# Substitutions at a Nanobody Interface with a BON Domain Protein

The target is a BON domain protein from Planctomycetota.

Target sequence: MIDSGFQDVLGQAKRMLMESPFSSLRNLELSQAGEQMRLRGSVDSFYLKQLAQETVRSATRGIDVVNEVSVQSKWK

Starting nanobody, the first baseline, with residues numbered sequentially along the chain: QVQLVESGGGLVQAGASLRLSCAASGSITDSIGNAMGWYRQAPGKQRELVAAIELANDKPNYADSVKGRFTISRDRAKNMVYLQMNSLKPEDTAVYYCNFLGLSGGRVTNSWGQGTQVTVSS

Everything reported here is computed, not measured: a structure prediction model supplies the poses, and its interface score, rather than a laboratory assay, decides how each variant is judged.

1. Per the model, binding after E54->M + N61->Y moves downward relative to the baseline. Both positions lie in CDR2. In the baseline, the binder's E54 rests against the target's F22, a loop residue, while the side chain of N61 makes two hydrogen bonds, one to the backbone of P21 and one to R26. In the variant, neither new side chain is placed with confidence, so no replacement contacts can be read. Tyrosine lacks the compact amide of asparagine, and methionine lacks the charge of glutamate; losing the N61 hydrogen bonds is a plausible cause of the decline. Because the substitutions come together, their separate shares are unknown. The baseline stays as it is.

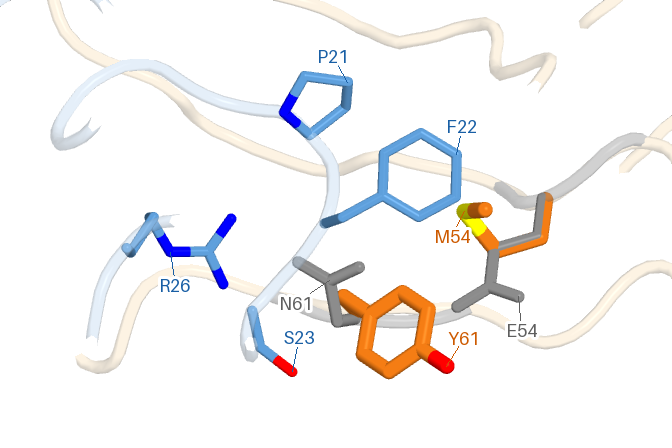
Close-up of E54->M + N61->Y laid onto the earlier design's pose, with the old side chains in gray, the new ones in orange and the target's P21, F22, S23 and R26 in blue. Here and below, any dashes link polar atoms that lie close in one sampled model; the discussion ignores those that don't recur across predictions.

2. It is L103->I whose consequences for binding are reported here: binding is predicted to worsen. L103 sits in CDR3 and packs against Q50, L51 and E54 on a helix of the target. The model gives I103 no reliable position, so the fate of those three contacts is uncertain. Leucine and isoleucine are equally greasy and equally large, which makes hydrophobicity an unlikely explanation. What differs is where the side chain branches, and the inference is that this part of the helix is sensitive to side-chain shape. L103 remains in the baseline.

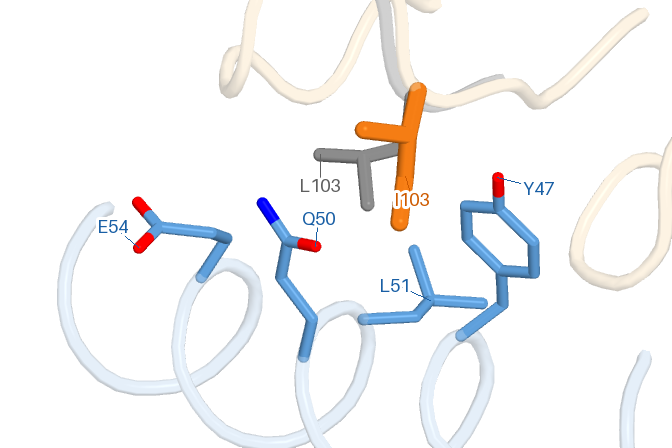
Close-up of L103->I beside the target's Y47, Q50, L51 and E54.

3. According to the prediction, L101->V makes the binder no better or worse at holding the target. L101, also in CDR3, packs on P21 in the target's loop and on L51 in its helix. V101 keeps the contact with P21 but loses the one with L51. The shorter side chain probably accounts for the lost reach. Both residues are hydrophobic, and the surviving contact with P21 may be enough to hold the prediction level. The substitution is not carried forward, and the baseline keeps leucine here.

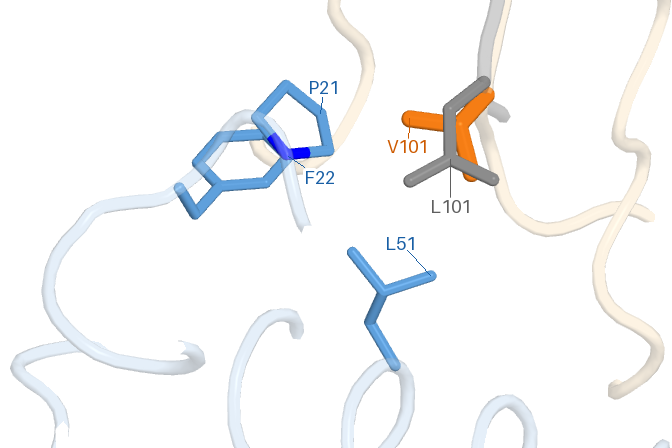
Close-up of L101->V beside the target's P21, F22 and L51.

4. A change is made to the binder: G33->F. The predicted outcome for binding is a decline. G33 is a CDR1 residue with no side chain beyond a hydrogen, and in the baseline it only grazes the target's F22 and L51. Phenylalanine might seem a natural partner for such hydrophobic neighbors, yet the model cannot place F33 with confidence. Size is the likeliest difficulty: a large ring is introduced where there was almost nothing, and the space between the two chains may not accommodate it. The baseline retains glycine.

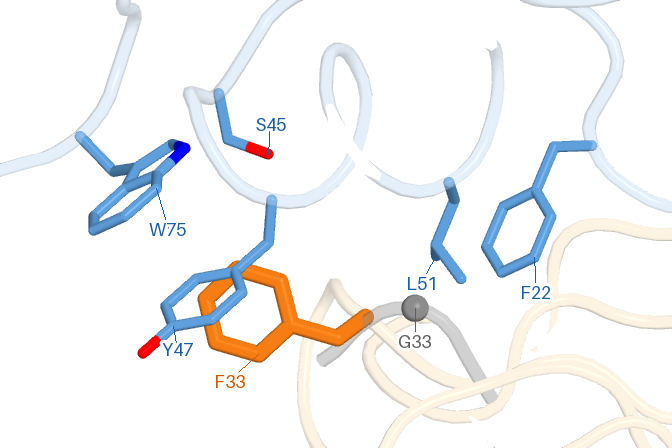
Close-up of G33->F beside the target's F22, S45, Y47, L51 and W75.

5. Think of N34->R as a neutral edit for predicted binding. N34 lies in CDR1 and makes only slight contact with the target's F22. R34 does the same. The longer, positively charged side chain gains no listed partner, neither an acidic residue nor a hydrogen bond, and it disturbs none of the baseline's contacts. The simplest inference is that this position lies at the margin of the interface, where even a considerable change in size and charge has little to act on. The baseline is unchanged.

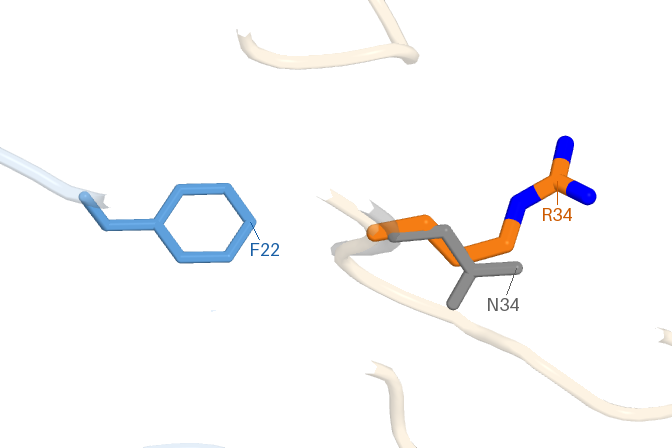
Close-up of N34->R beside the target's F22.

6. The verdict on N61->L + L101->Y is reduced predicted binding. The first substitution replaces the CDR2 asparagine that hydrogen-bonds to the backbone of P21 and to R26; the second replaces the CDR3 leucine that packs on P21 and L51. Neither L61 nor Y101 receives a confident placement. Leucine cannot form side-chain hydrogen bonds, so the loss of N61's polar role is a reasonable suspect. The effect of tyrosine at position 101 cannot be separated from it, and this result alone does not count against an aromatic residue there. Both original residues stay.

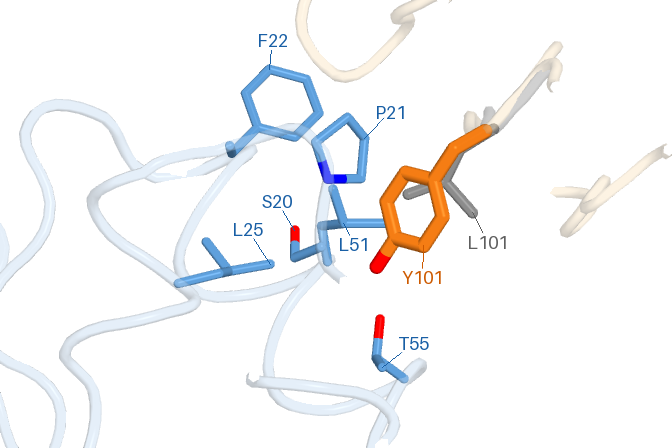
Close-up of the L101->Y substitution laid onto the earlier design's pose, beside the target's S20, P21, F22, L25, L51 and T55.

7. Per the model, binding after A35->V moves downward relative to the baseline. A35 is in CDR1, where its small methyl side chain packs against the target's P21 and F22. Valine is also hydrophobic and only modestly larger, but the model finds no dependable pose for it. Since the chemical character barely changes, the added bulk is the likely problem: alanine appears to fit closely against the loop, with little room to spare. The baseline keeps A35.

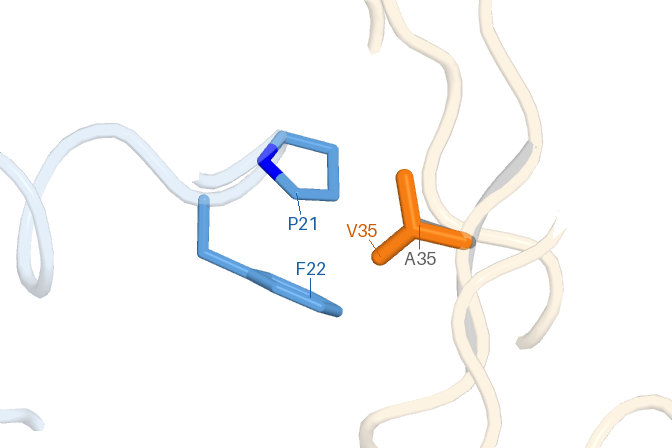
Close-up of A35->V laid onto the earlier design's pose, beside the target's P21 and F22.

8. It is E54->M + L103->Y whose consequences for binding are reported here: binding is predicted to worsen. The CDR2 glutamate contacts the target's F22, and the CDR3 leucine packs on Q50, L51 and the target's own E54. Neither M54 nor Y103 is confidently positioned. Tyrosine brings a ring and a polar hydroxyl to a place occupied by a purely hydrophobic side chain, while methionine removes a negative charge. Either change could be responsible, and the pair does not show which. The baseline carries on with E54 and L103.

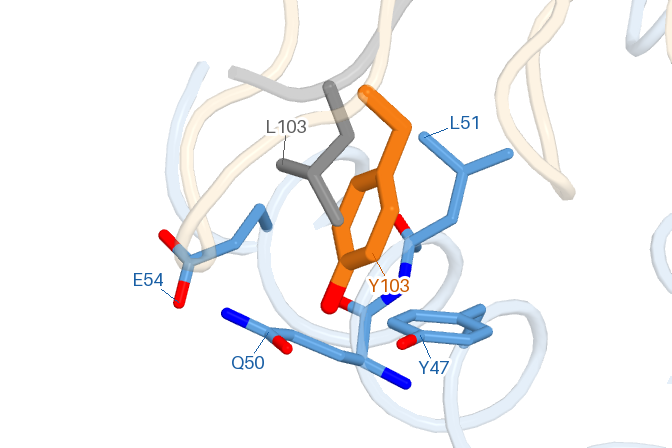
Close-up of the L103->Y substitution laid onto the earlier design's pose, beside the target's Y47, Q50, L51 and E54.

9. According to the prediction, L101->F makes the binder better at holding the target. L101 packs on P21 and L51. F101 keeps both contacts and adds F22 from the loop and T55 from the helix. Here the substitution stands alone, so the improvement belongs to it. The likely reason is that the larger, flat aromatic side chain covers more of the hydrophobic surface shared by the target's loop and helix than leucine does. F101 is carried forward, and the design containing it becomes the new baseline.

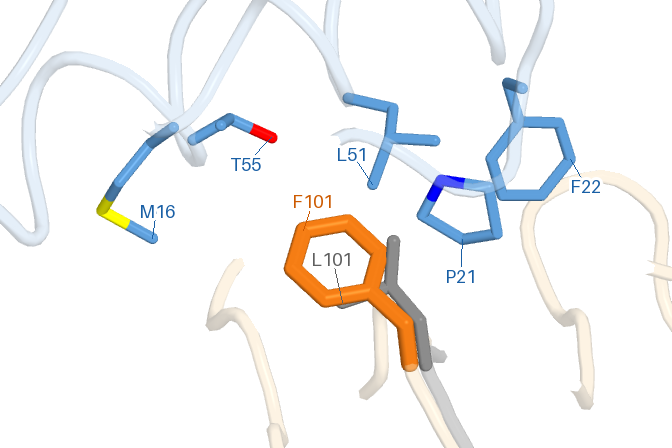
Close-up of L101->F beside the target's M16, P21, F22, L51 and T55.

10. A change is made to the binder: G33->A + F101->D. The predicted outcome for binding is a large decline. G33 only brushes F22 and L51, whereas F101 packs on P21, F22, L51 and T55. Neither A33 nor D101 has a trustworthy placement. Aspartate is small and negatively charged, poorly suited to replacing a ring among hydrophobic neighbors, and this mismatch probably contributes much of the loss. The extra methyl group at position 33 may also matter, and the pair cannot settle the question. The baseline keeps G33 and F101.

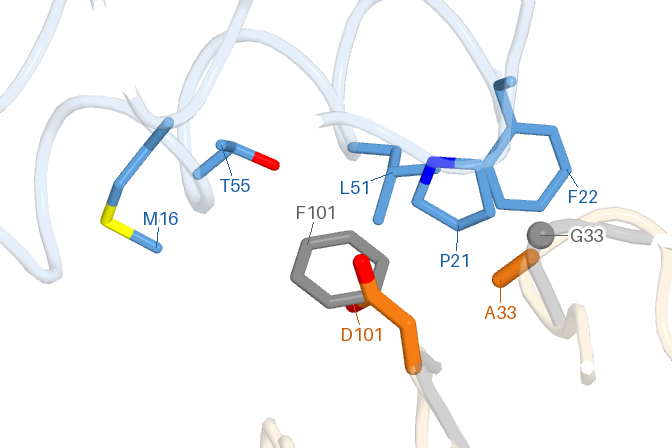
Close-up of G33->A + F101->D laid onto the earlier design's pose, beside the target's M16, P21, F22, L51 and T55.

11. Think of G33->E + E54->D as a neutral edit for predicted binding. In CDR1, E33 forms a hydrogen bond to the target's S45 and packs on Y47 and L48, where glycine only skimmed F22 and L51. In CDR2, D54 preserves the contact with F22 and the negative charge, with a slightly shorter side chain. The new contacts at position 33 bring no predicted gain, and the contacts do not explain why. A cost elsewhere could be offsetting them, but none is visible. Neither substitution enters the baseline.

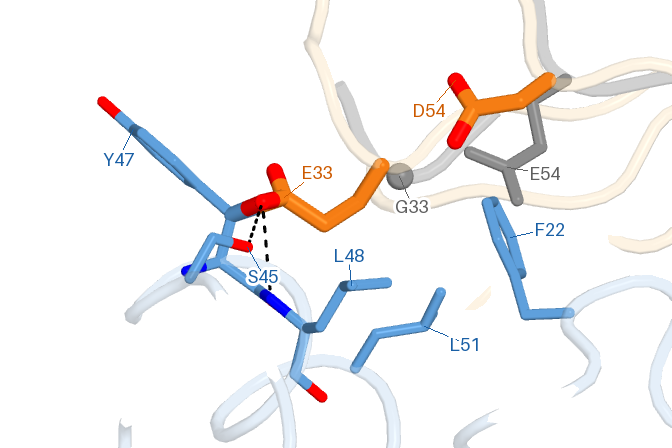
Close-up of G33->E + E54->D beside the target's F22, S45, Y47, L48 and L51.

12. The verdict on I32->G + F101->Q is unchanged predicted binding. I32, in CDR1, packs on the target's Y47; G32 scarcely reaches it. F101 touches P21, F22, L51 and T55; Q101 keeps only P21. Meanwhile N61 gains a contact with S23. So much lost packing might be expected to cost more, and one small gain does not obviously repay it. The contacts leave this result unexplained. It does suggest that an uncharged polar residue at position 101 can be tolerated, at least in this pairing. The baseline keeps I32 and F101.

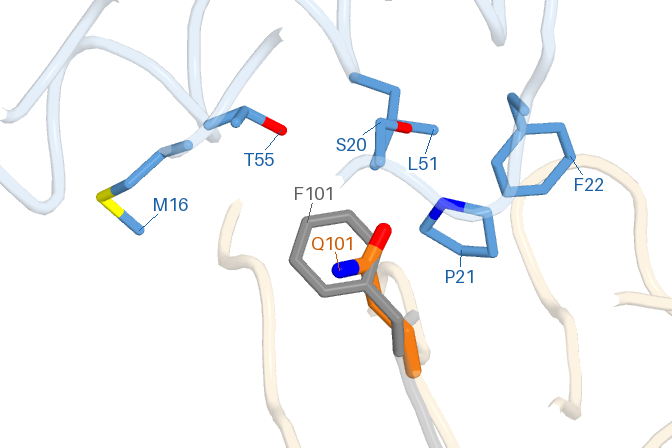
Close-up of the F101->Q substitution beside the target's M16, S20, P21, F22, L51 and T55.

13. Per the model, binding after N34->S moves neither up nor down relative to the baseline. N34 makes a slight contact with the target's F22, and S34 makes the same slight contact. Serine is smaller than asparagine but still polar and uncharged. Together with the neutral result for arginine, this supports the inference that the side chain at position 34 contributes little to the predicted interface, whatever its size or charge. The baseline stands.

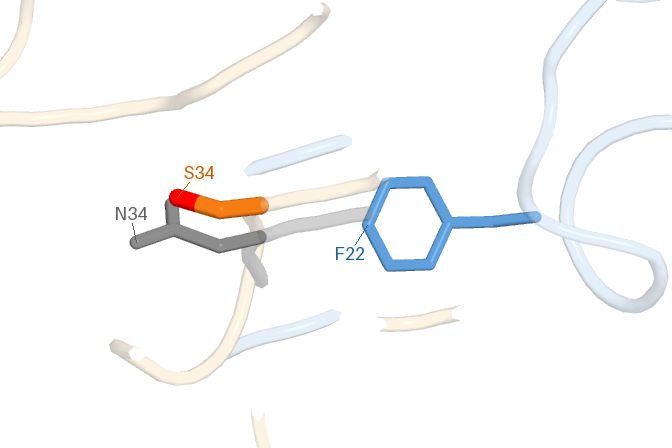
Close-up of N34->S beside the target's F22.

14. It is G106->S whose consequences for binding are reported here: binding is predicted to hold. G106, in CDR3, lightly touches Q50 and the target's E54; S106 touches only the latter. Other contacts shift as well. N61 picks up S23 and V108 picks up S58, while F101 loses L51 and L103 loses Q50. Gains and losses may roughly cancel, although the contacts cannot prove it. The small hydroxyl itself finds no clear partner. Glycine remains in the baseline.

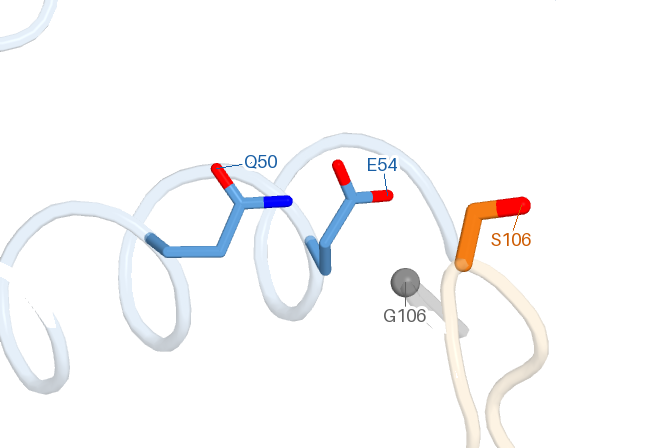
Close-up of G106->S beside the target's Q50 and E54.

15. According to the prediction, L103->W + V108->I makes the binder far better at holding the target. Both positions are in CDR3. W103 keeps Q50 and L51, gives up the target's E54 and gains Y47. I108 keeps the target's E54 and adds L51 and T55. Elsewhere, the binder's E54 gains a hydrogen bond to Y47, L49 reaches R26 and N61 reaches S23, while F101 loses T55. A large aromatic side chain and a slightly fuller hydrophobic one probably cover the helix better, but the credit belongs to the pair. Both substitutions join F101 in the new baseline.

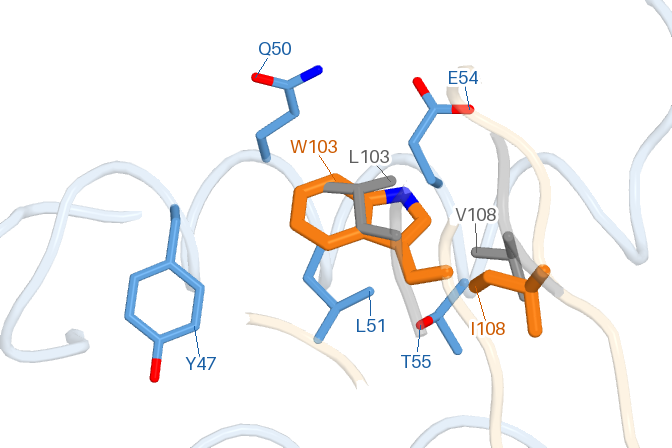
Close-up of L103->W + V108->I beside the target's Y47, Q50, L51, E54 and T55.

16. A change is made to the binder: G33->D. The predicted outcome for binding is a large decline. G33 lightly touches F22, Y47 and L51; D33 packs on Q50 instead. At the same time, two contacts with Y47 vanish: the hydrogen bond from the binder's E54 and the packing of W103. Their loss probably explains part of the decline. A negative charge is not enough to account for it, since glutamate at this position is neutral when paired with E54->D in the earlier baseline. The current baseline keeps glycine.

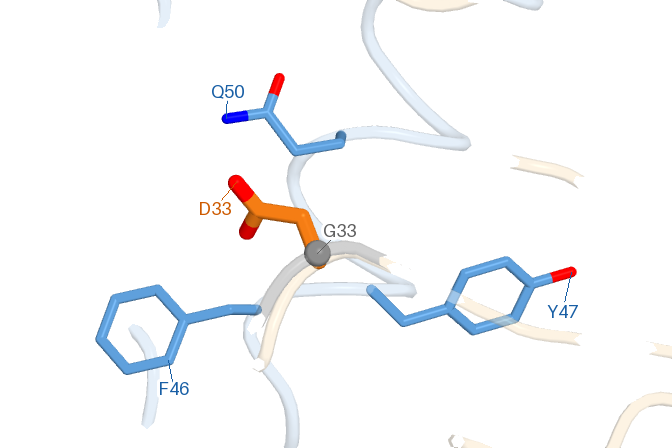
Close-up of G33->D, with the old binder laid onto the new pose, beside the target's F46, Y47 and Q50.

17. Think of A35->Y as a serious downgrade to predicted binding. A35 still packs on P21 and F22 in the current baseline. Tyrosine could in principle stack against F22, but the model does not commit to a pose for Y35. The substitution replaces a methyl group with a large ring, and the likely inference is that it does not fit. Valine, a much smaller step up in size, is also predicted to weaken binding, which agrees with a tight site. A35 stays in the baseline.

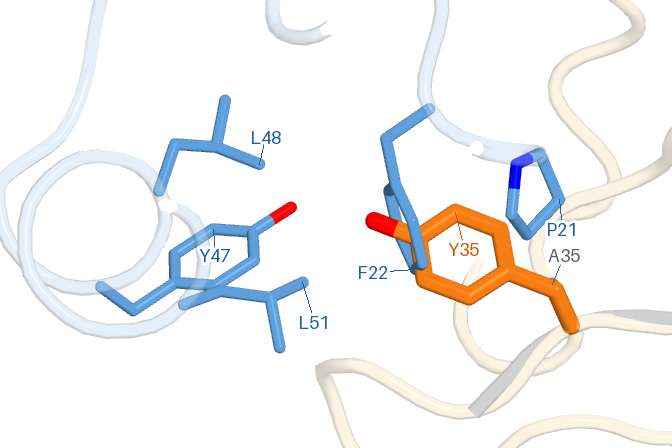
Close-up of A35->Y laid onto the earlier design's pose, beside the target's P21, F22, Y47, L48 and L51.

18. The verdict on I108->L is greatly reduced predicted binding. L108 keeps L51 and the target's E54 but loses T55. The surroundings change too: the binder's E54 loses its hydrogen bond to Y47, W103 exchanges Y47 for the target's E54, and F101 loses L51. Isoleucine and leucine match in size and hydrophobicity, so the different branching is the likely cause, with the neighboring contacts depending on how residue 108 fits. The baseline keeps I108.

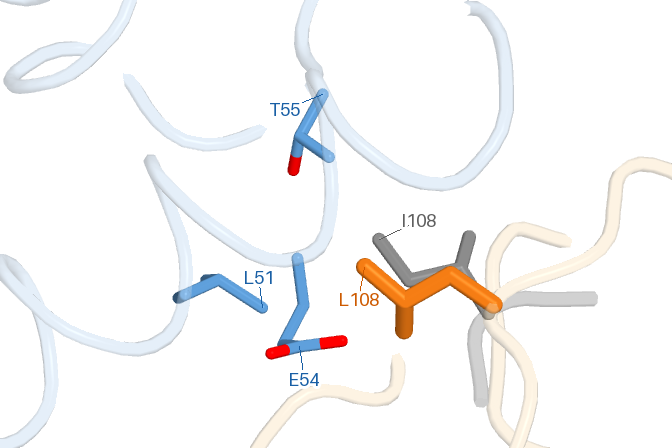
Close-up of I108->L beside the target's L51, E54 and T55.

The best design overall is therefore the baseline set by L103->W + V108->I, which differs from the starting nanobody by L101->F, L103->W and V108->I. It is predicted to bind far better than the start, and its modelled interface is confident.

Final sequence: QVQLVESGGGLVQAGASLRLSCAASGSITDSIGNAMGWYRQAPGKQRELVAAIELANDKPNYADSVKGRFTISRDRAKNMVYLQMNSLKPEDTAVYYCNFFGWSGGRITNSWGQGTQVTVSS

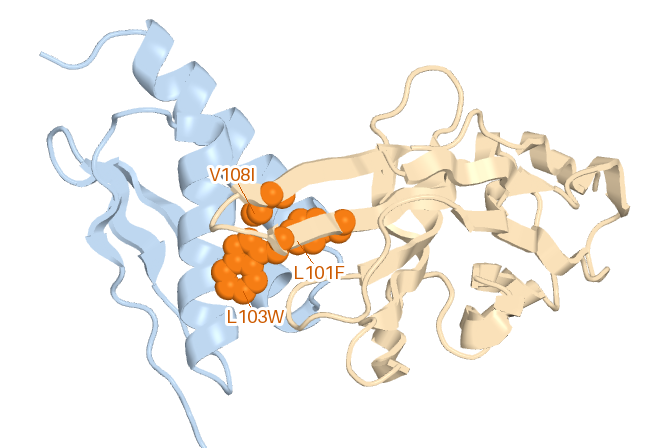
The whole final complex, with the target in pale blue, the binder in pale orange and the side chains that differ from the start shown as orange spheres.

## What this target wants from a binder

The predictions favor a hydrophobic CDR3 set against the target's helix and the neighboring P21–F22 loop. At position 101, phenylalanine is the one clear gain; valine matches leucine, glutamine is tolerated in a pair, and aspartate appears in a pair that fares far worse. At 103 and 108, tryptophan and isoleucine are favored together, though their shares are unknown. Swapping leucine for isoleucine at 103, or isoleucine for leucine at 108, is predicted to hurt, so shape matters as well as greasiness.

CDR1 needs restraint. Position 35 favors alanine, with both larger residues tried there predicted to weaken binding. Position 33 favors glycine: phenylalanine and aspartate are unfavorable, and glutamate, tested only in a pair, brings no gain. Position 34 is permissive.

In CDR2, the predictions favor keeping asparagine at 61, whose side chain hydrogen-bonds to the P21 backbone and R26, and an acidic residue at 54. The evidence is less certain here, because every substitution at these two positions comes with another. In the framework, R47 forms a salt bridge with the target's E19 and Y39 hydrogen-bonds to that residue's backbone; neither is varied, so keeping them is the cautious choice. The main things to avoid are bulk at 35, a charge at 101 and the loss of contacts with the target's Y47.